# Reshaping a minibinder against a GreA/GreB-type domain

A tyrosine on a strand near the target's N terminus stood out in this binding site, with a pair of prolines just ahead of it and a leucine on another strand nearby. The target was a transcription elongation factor GreA/GreB C-terminal domain-containing protein from Caulobacteraceae, and the sequence may represent just one domain. All structures and binding effects here were computed, so they are predictions rather than measurements.

Target sequence: MFTRPPVYALADDVPKLQVLAQRSERDAPGAVLFAEEFDRLCVLSHGGKDPFVRPGSWLTYRDLRTKEERRVRLSHPGDGDQGADDVSMLSPLGAALIGLMEDAIFRWSEADGRLRAIKVVSIET

Starting binder: SPPTIEEELAILRRSLEALRRWLEGQIKAHSINMPPSDDERKKIDDVKAEIAFLEKNIKWLESLQ

Backbone model:
Amino acid sequence: MFTRPPVYALADDVPKLQVLAQRSERDAPGAVLFAEEFDRLCVLSHGGKDPFVRPGSWLTYRDLRTKEERRVRLSHPGDGDQGADDVSMLSPLGAALIGLMEDAIFRWSEADGRLRAIKVVSIET
Amino acid sequence: SPPTIEEELAILRRSLEALRRWLEGQIKAHSINMPPSDDERKKIDDVKAEIAFLEKNIKWLESLQ
Repeated sequence: MFTRPPVYALADDVPKLQVLAQRSERDAPGAVLFAEEFDRLCVLSHGGKDPFVRPGSWLTYRDLRTKEERRVRLSHPGDGDQGADDVSMLSPLGAALIGLMEDAIFRWSEADGRLRAIKVVSIET
Repeated sequence: SPPTIEEELAILRRSLEALRRWLEGQIKAHSINMPPSDDERKKIDDVKAEIAFLEKNIKWLESLQ
């Protein structure tokens, strides 16, 4: 009943996302999920106000199990992740967030078998 | 290969129809004399929220065409 939500990307972002998806980094914990989500991205030439999570977006998500909310920035691996709030696109959380709209709920299984669920609460423009 | 807007709309519309059908069945199964349990109410509310989300998403995609 609950499938993965739709995911979107601007055409301008696709080349960098494609490079990440093509790289088989065996030790990157979200690489498989990222590749799955990349293959699902609906690519748009321009979305006006971008109502979805992009590389570099600041957003707030809510963990639906703990109810905690966190403000994070979705970052490209190798851009010098220096902030405690930076989340790599190749982490499980970053791979789950890419392309999601506000109010989207994404559920996935982590490597230890635990189910995780998050909701995108807001995306900063 | 990535879906086009038309392919994505088709997926979303199928999901929306399935959720609406499920919700209609719940409405028919419950009444004043047979109300949903607390667990059933929570699931009904979650489905209503997902229906609203899908409707908004579909309208947004349609506006891009």

The 65-residue binder had a short N-terminal loop and two helices. The loop lay against target R40, L41 and C42, helix 1 touched M1, P6 and L44, and helix 2 ran past F2, P6, Y8 and A104. Each variant was made from the best design so far, called the template, and compared with it. Changes always refer to binder residues.

## 1. P3F and N57I

Predicted binding after P3F and N57I was weaker. In the loop, P3 had packed on target R40, L41 and C42, whereas F3 packed on R40 and formed backbone hydrogen bonds with L41 and V43. On helix 2, I57 rested on target P6 and M101 but could not replace the hydrogen bond from N57 to Y8. That loss may have outweighed the new loop contacts, although the two changes were not separated.

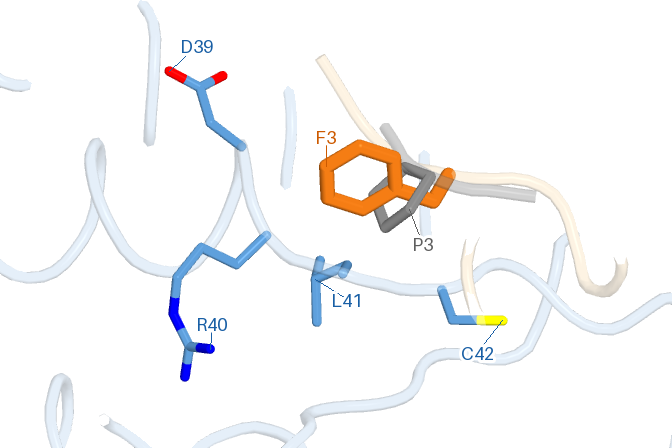
P3F beside target D39, R40, L41 and C42, with the old side chain gray, the new one orange and the target's residues blue. The close-ups each come from a single predicted structure, whose polar contacts are dashed; the text follows the consensus of the predictions, so the two can differ.

## 2. L64K

The L64K variant was predicted to bind the target far worse. Near the end of helix 2, L64 had packed on target L44, and with lysine the complex could no longer be modeled with confidence. A charged side chain was probably a poor substitute in this leucine-to-leucine contact.

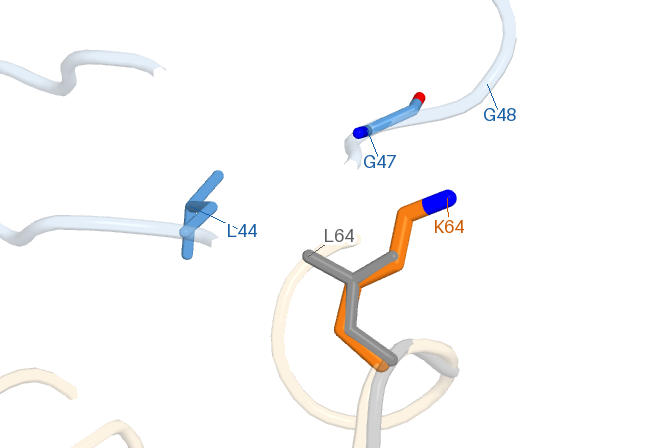
L64K laid onto the template's pose, with target L44, G47 and G48.

## 3. N57K

Variant N57K showed a large loss in predicted affinity. No reliable binding pose emerged once the hydrogen bond partner of target Y8 was replaced. Lysine can donate hydrogen bonds too, but its length and charge may have been hard to accommodate where the short, neutral asparagine had fitted.

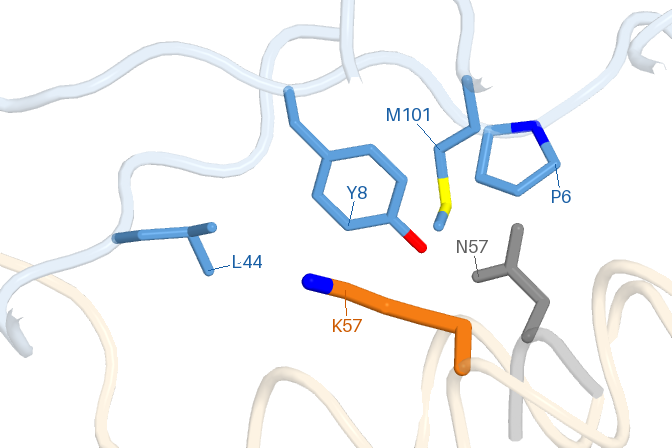
N57K with target P6, Y8, L44 and M101.

## 4. S15D

Modeled binding after S15D was stronger. On helix 1, S15 had only grazed target T3, while D15 packed against it, and binder E50 gained a hydrogen bond to the same threonine. The slightly larger polar side chain may have helped settle the target's N-terminal segment against both helices. This variant became the template.

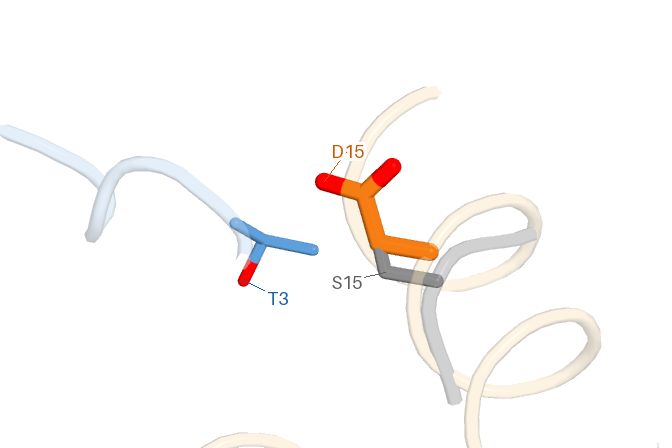
S15D beside target T3.

## 5. F53H

The F53H variant was expected to bind the target better. On helix 2, F53 had packed on target P6, D103 and A104, and H53 kept only A104. However, binder L54 and N57 now reached P6, and binder D46 formed a salt bridge with target R107. The smaller, more polar ring may have let the helix seat more favorably. F53H joined S15D in the template.

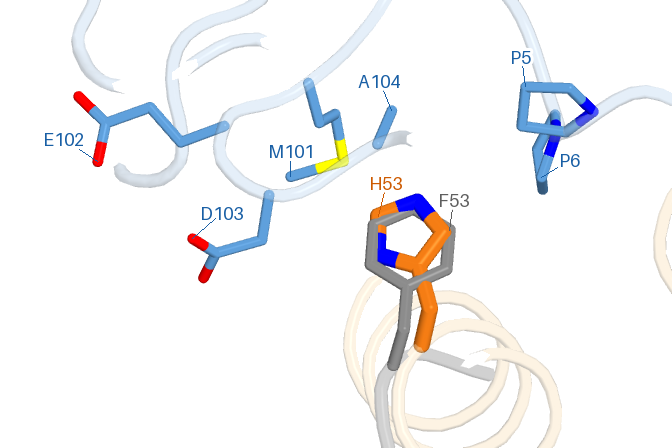
F53H with target P5, P6, M101, E102, D103 and A104.

## 6. E8K

For variant E8K, the computed result was a loss in affinity. Binder E8, on helix 1, had packed on target C42. K8 kept that contact, reached P6 and hydrogen-bonded to the backbone of R40, but it also brought a positive charge close to that arginine. Binder P3 lost its contact with C42, and binder W60 shifted its packing. Repulsion from R40 plausibly cost more than the new contacts returned.

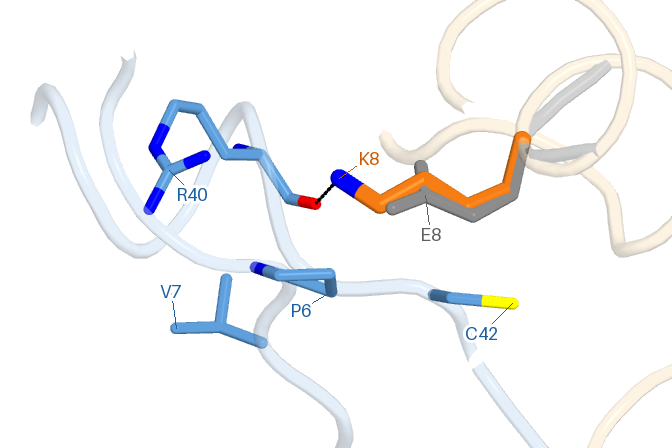
E8K with target P6, V7, R40 and C42.

## 7. E8R

Predicted binding after E8R was much weaker. Arginine packed on target C42, as glutamate had, and added hydrogen bonds to the backbone of R40 and L41. Binder P3 again lost C42. Both long, positive side chains had now fared badly despite extra hydrogen bonds, which suggested an unwelcome charge, crowding of the binder's loop, or both.

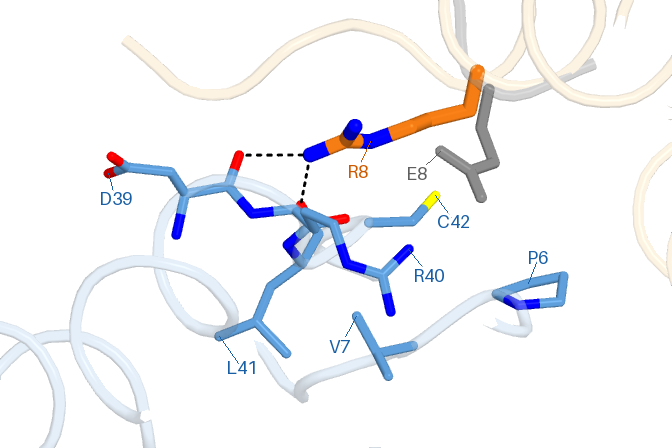
E8R with target P6, V7, D39, R40, L41 and C42.

## 8. H53L and N57K

The variant with H53L and N57K was predicted to bind far worse. In the template, H53 had packed on target A104, while N57 had packed on P6 and Y8 and hydrogen-bonded to the tyrosine. The pair of changes left no trustworthy pose. N57K alone had done the same in the starting design, so little could be learned about leucine at position 53.

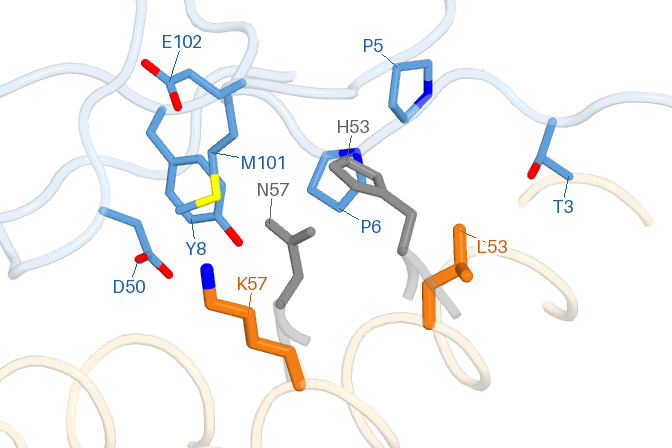
H53L and N57K with target T3, P5, P6, Y8, D50, M101 and E102.

## 9. L61F

Variant L61F suffered a large drop in computed affinity. L61, on helix 2, had packed on target Y8, and its replacement left the binder's placement uncertain. Phenylalanine is also hydrophobic, so the likelier problem was shape: a broad, rigid ring may not have fitted the space that leucine occupied.

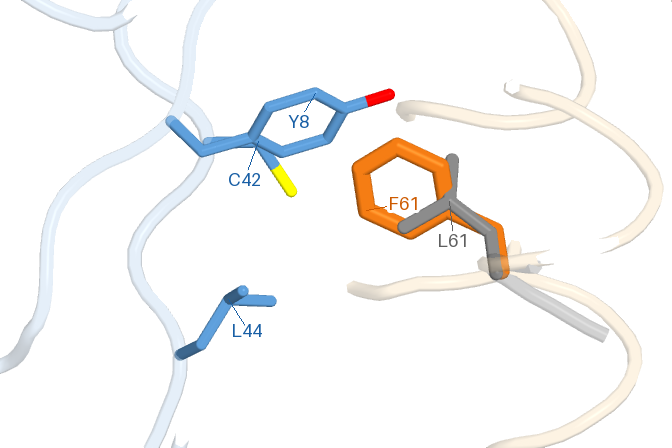
L61F laid onto the template's pose, with target Y8, C42 and L44.

## 10. E8I

Predicted binding after E8I was about the same. I8 retained the contact with target C42 and added P6, while binder H53 gained contacts with M101, E102 and D103. In exchange, binder D46 lost its salt bridge with R107, and binder E50 lost its hydrogen bonds to T3. Position 8 apparently did not need a negative charge, since a compact, neutral residue served as well. The template kept E8.

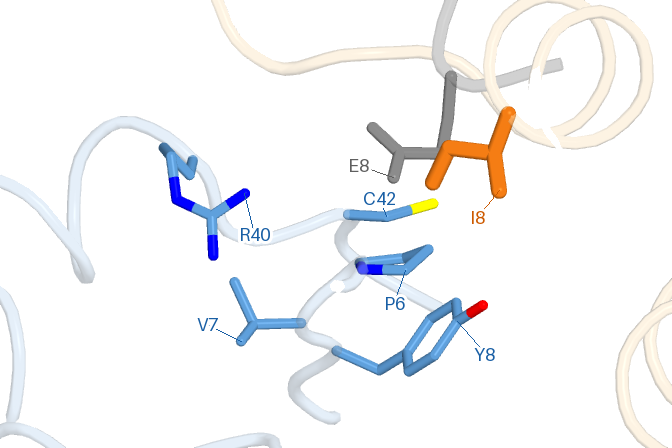
E8I with target P6, V7, Y8, R40 and C42.

## 11. L12I and K56E

The variant combining L12I and K56E was expected to bind much worse. L12, on helix 1, had packed on target P6, and K56, on helix 2, had lightly brushed target D50, E102 and D103. No dependable complex was obtained. A glutamate facing those acidic residues could have been repelled, but this variant could not separate that effect from the reshaping at position 12.

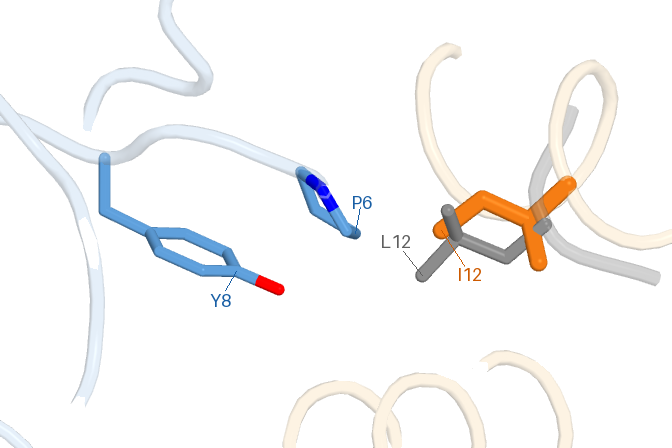
L12I with target P6 and Y8.

## 12. N57Q

Variant N57Q brought a steep fall in predicted affinity. Glutamine offers the same amide as asparagine on a side chain one carbon longer, yet the binder no longer docked convincingly. The packing of N57 on target P6 and Y8, together with its hydrogen bond to Y8, seemed to depend on exact reach.

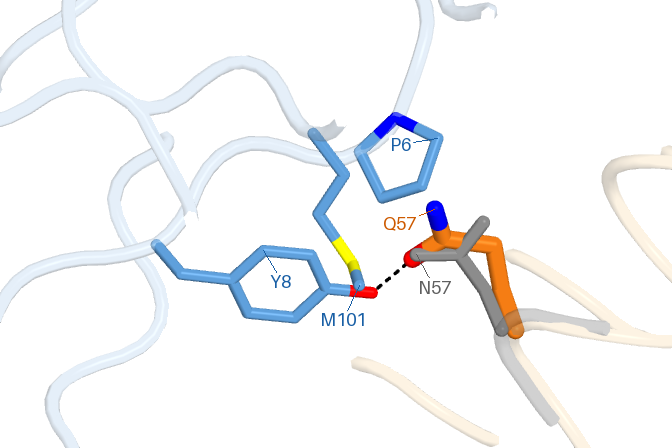
N57Q with target P6, Y8 and M101.

## 13. V47T

Modeled binding after V47T was essentially unchanged. V47, on helix 2, had only skimmed target M1 and F2, and T47 just skimmed M1. Exchanging a methyl for a hydroxyl probably mattered little at so marginal a contact. The template kept valine.

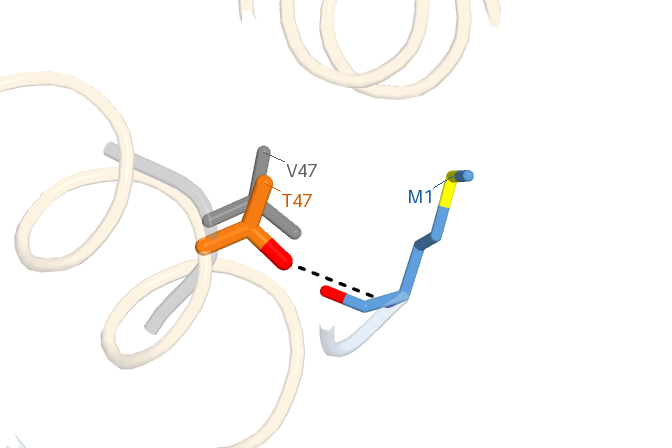
V47T beside target M1.

## 14. H53Y and W60H

The variant carrying H53Y and W60H was predicted to bind far worse. H53 had touched target A104, while W60, farther along helix 2, had spread across Y8, L44, G48, D50, F52 and M101. The new pose was too uncertain to interpret. A small, polar histidine may have covered that largely hydrophobic patch poorly, though the bulkier tyrosine at position 53 could also have contributed.

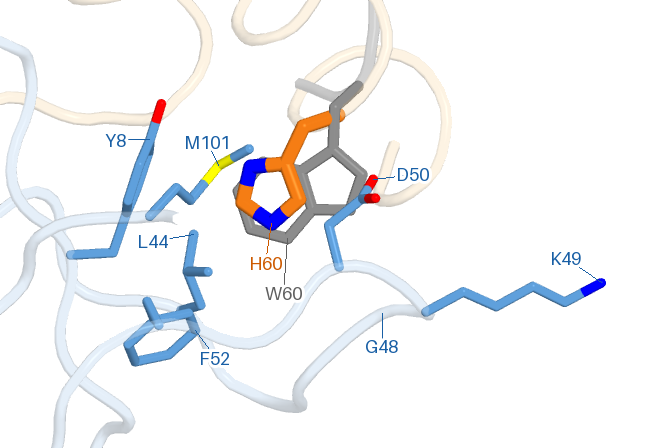
W60H with target Y8, L44, G48, K49, D50, F52 and M101.

## 15. L12Y

For variant L12Y, the prediction was a large loss in affinity. L12 had rested on target P6, and tyrosine yielded no credible binding arrangement. Its long ring and hydroxyl were probably too much for a space that had held a compact aliphatic side chain.

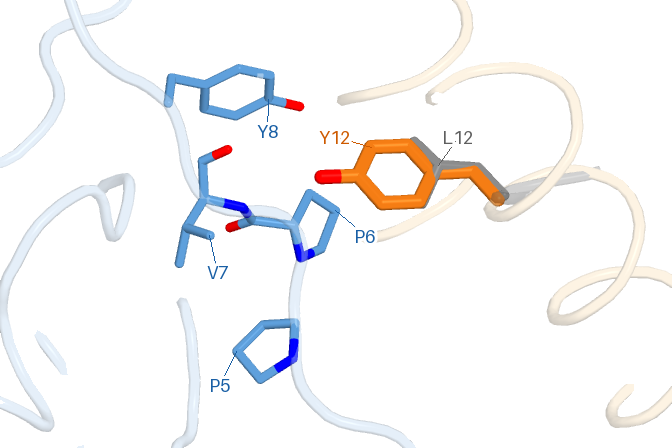
L12Y laid onto the template's pose, with target P5, P6, V7 and Y8.

## 16. E50P

Computed binding after E50P was weaker. Binder E50 had hydrogen-bonded to target T3, including its backbone, whereas P50 made no lasting contact. The salt bridge from binder D46 to target R107 also disappeared. E8I had shed those same interactions without a net penalty, so proline's tendency to distort a helix, here helix 2, may have been the larger problem.

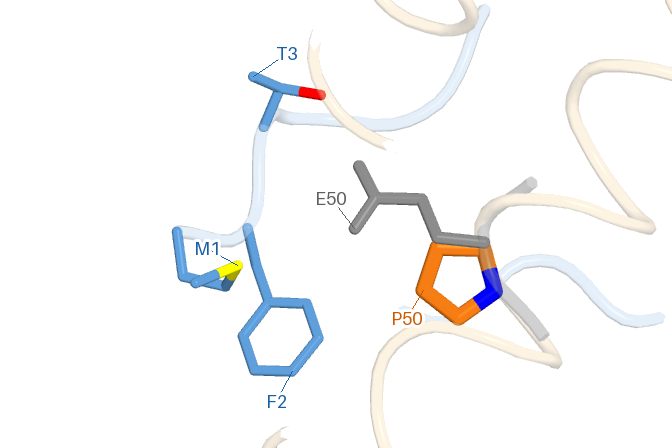
E50P with target M1, F2 and T3.

## 17. E50Q and W60F

The variant with E50Q and W60F was expected to bind about as well as the template. Q50 gave up the hydrogen bonds to target T3 and only brushed it, while F60 covered the same target residues as tryptophan had. Binder K56 gained a hydrogen bond to the backbone of target E102. A hydrophobic aromatic ring seemed sufficient at position 60, at least in this pairing. Neither change was kept.

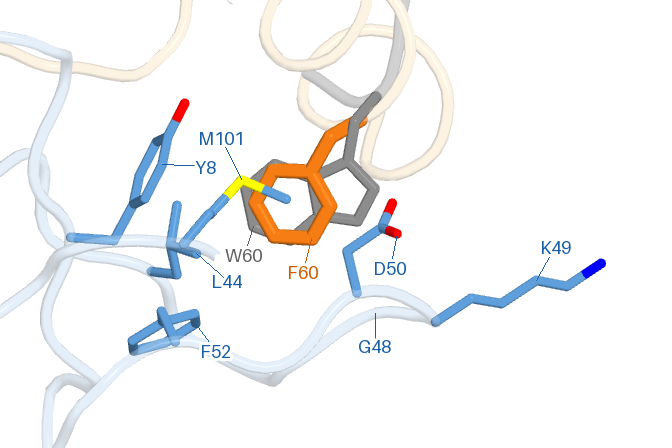
W60F with target Y8, L44, G48, K49, D50, F52 and M101.

## 18. P3K and L12I

Variant P3K with L12I showed a gain in predicted affinity. Where P3 had packed on target R40, L41 and C42, K3 packed on R40, hydrogen-bonded to its backbone, and paired backbone to backbone with L41 and V43. Binder P2 gained target F38, and I12 packed on P6 as leucine had. Both changes were carried forward.

Replacing proline frees a backbone NH, which may have helped the loop pair with the target. Yet F3 had made the same pairing in a variant that fared worse, and P3K was never tested alone, so the credit remained shared. The tolerance of I12 here did point to K56E as the likelier cause of the loss in variant 11.

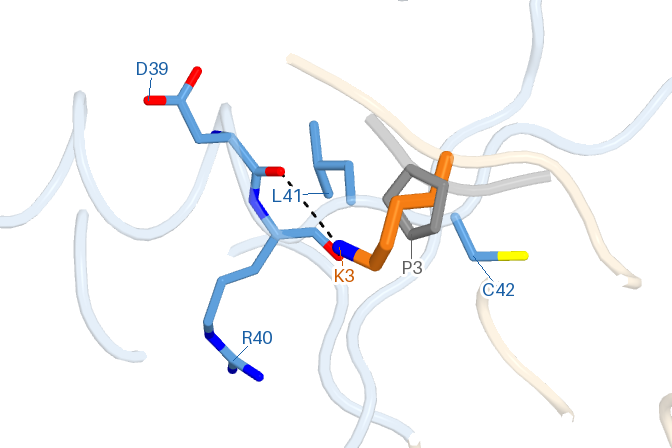
P3K with target D39, R40, L41 and C42.

## The resulting design

The best design overall carried P3K, L12I, S15D and F53H. Its interface was modeled with confidence, and it was predicted to bind far better than the starting binder.

Final binder: SPKTIEEELAIIRRDLEALRRWLEGQIKAHSINMPPSDDERKKIDDVKAEIAHLEKNIKWLESLQ

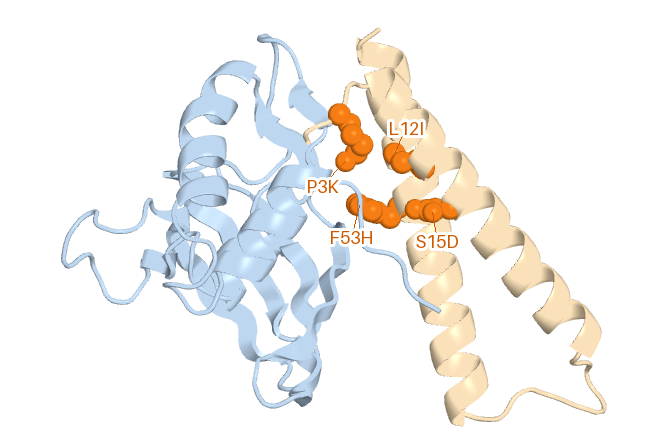
The whole final complex, with the target pale blue, the binder pale orange and the side chains that differ from the start as orange spheres.

## What this target wants from a binder

The predictions favored a close fit around target P6, Y8 and L44. Binder position 57 did best with asparagine, whose short amide reached Y8. Around it, the models preferred leucine at 61 and 64, leucine or isoleucine at 12, and a hydrophobic aromatic ring at 60, either tryptophan or apparently phenylalanine.

Toward the edges, they favored aspartate at binder position 15 beside target T3, and histidine over phenylalanine at 53 beside target A104. The best design also paired its N-terminal backbone with target L41 and V43 through K3, and kept K56 in a salt bridge with target D103. Binder position 8 accepted glutamate or isoleucine, 47 accepted valine or threonine, and the hydrogen bonds from 50 appeared dispensable.

The predictions argued against longer side chains at binder position 57, aromatic bulk at 12 or 61, lysine at 64, positive charge at 8 and proline at 50. Glutamate at 56 and histidine at 60 were also suspect, though each was seen only alongside another change.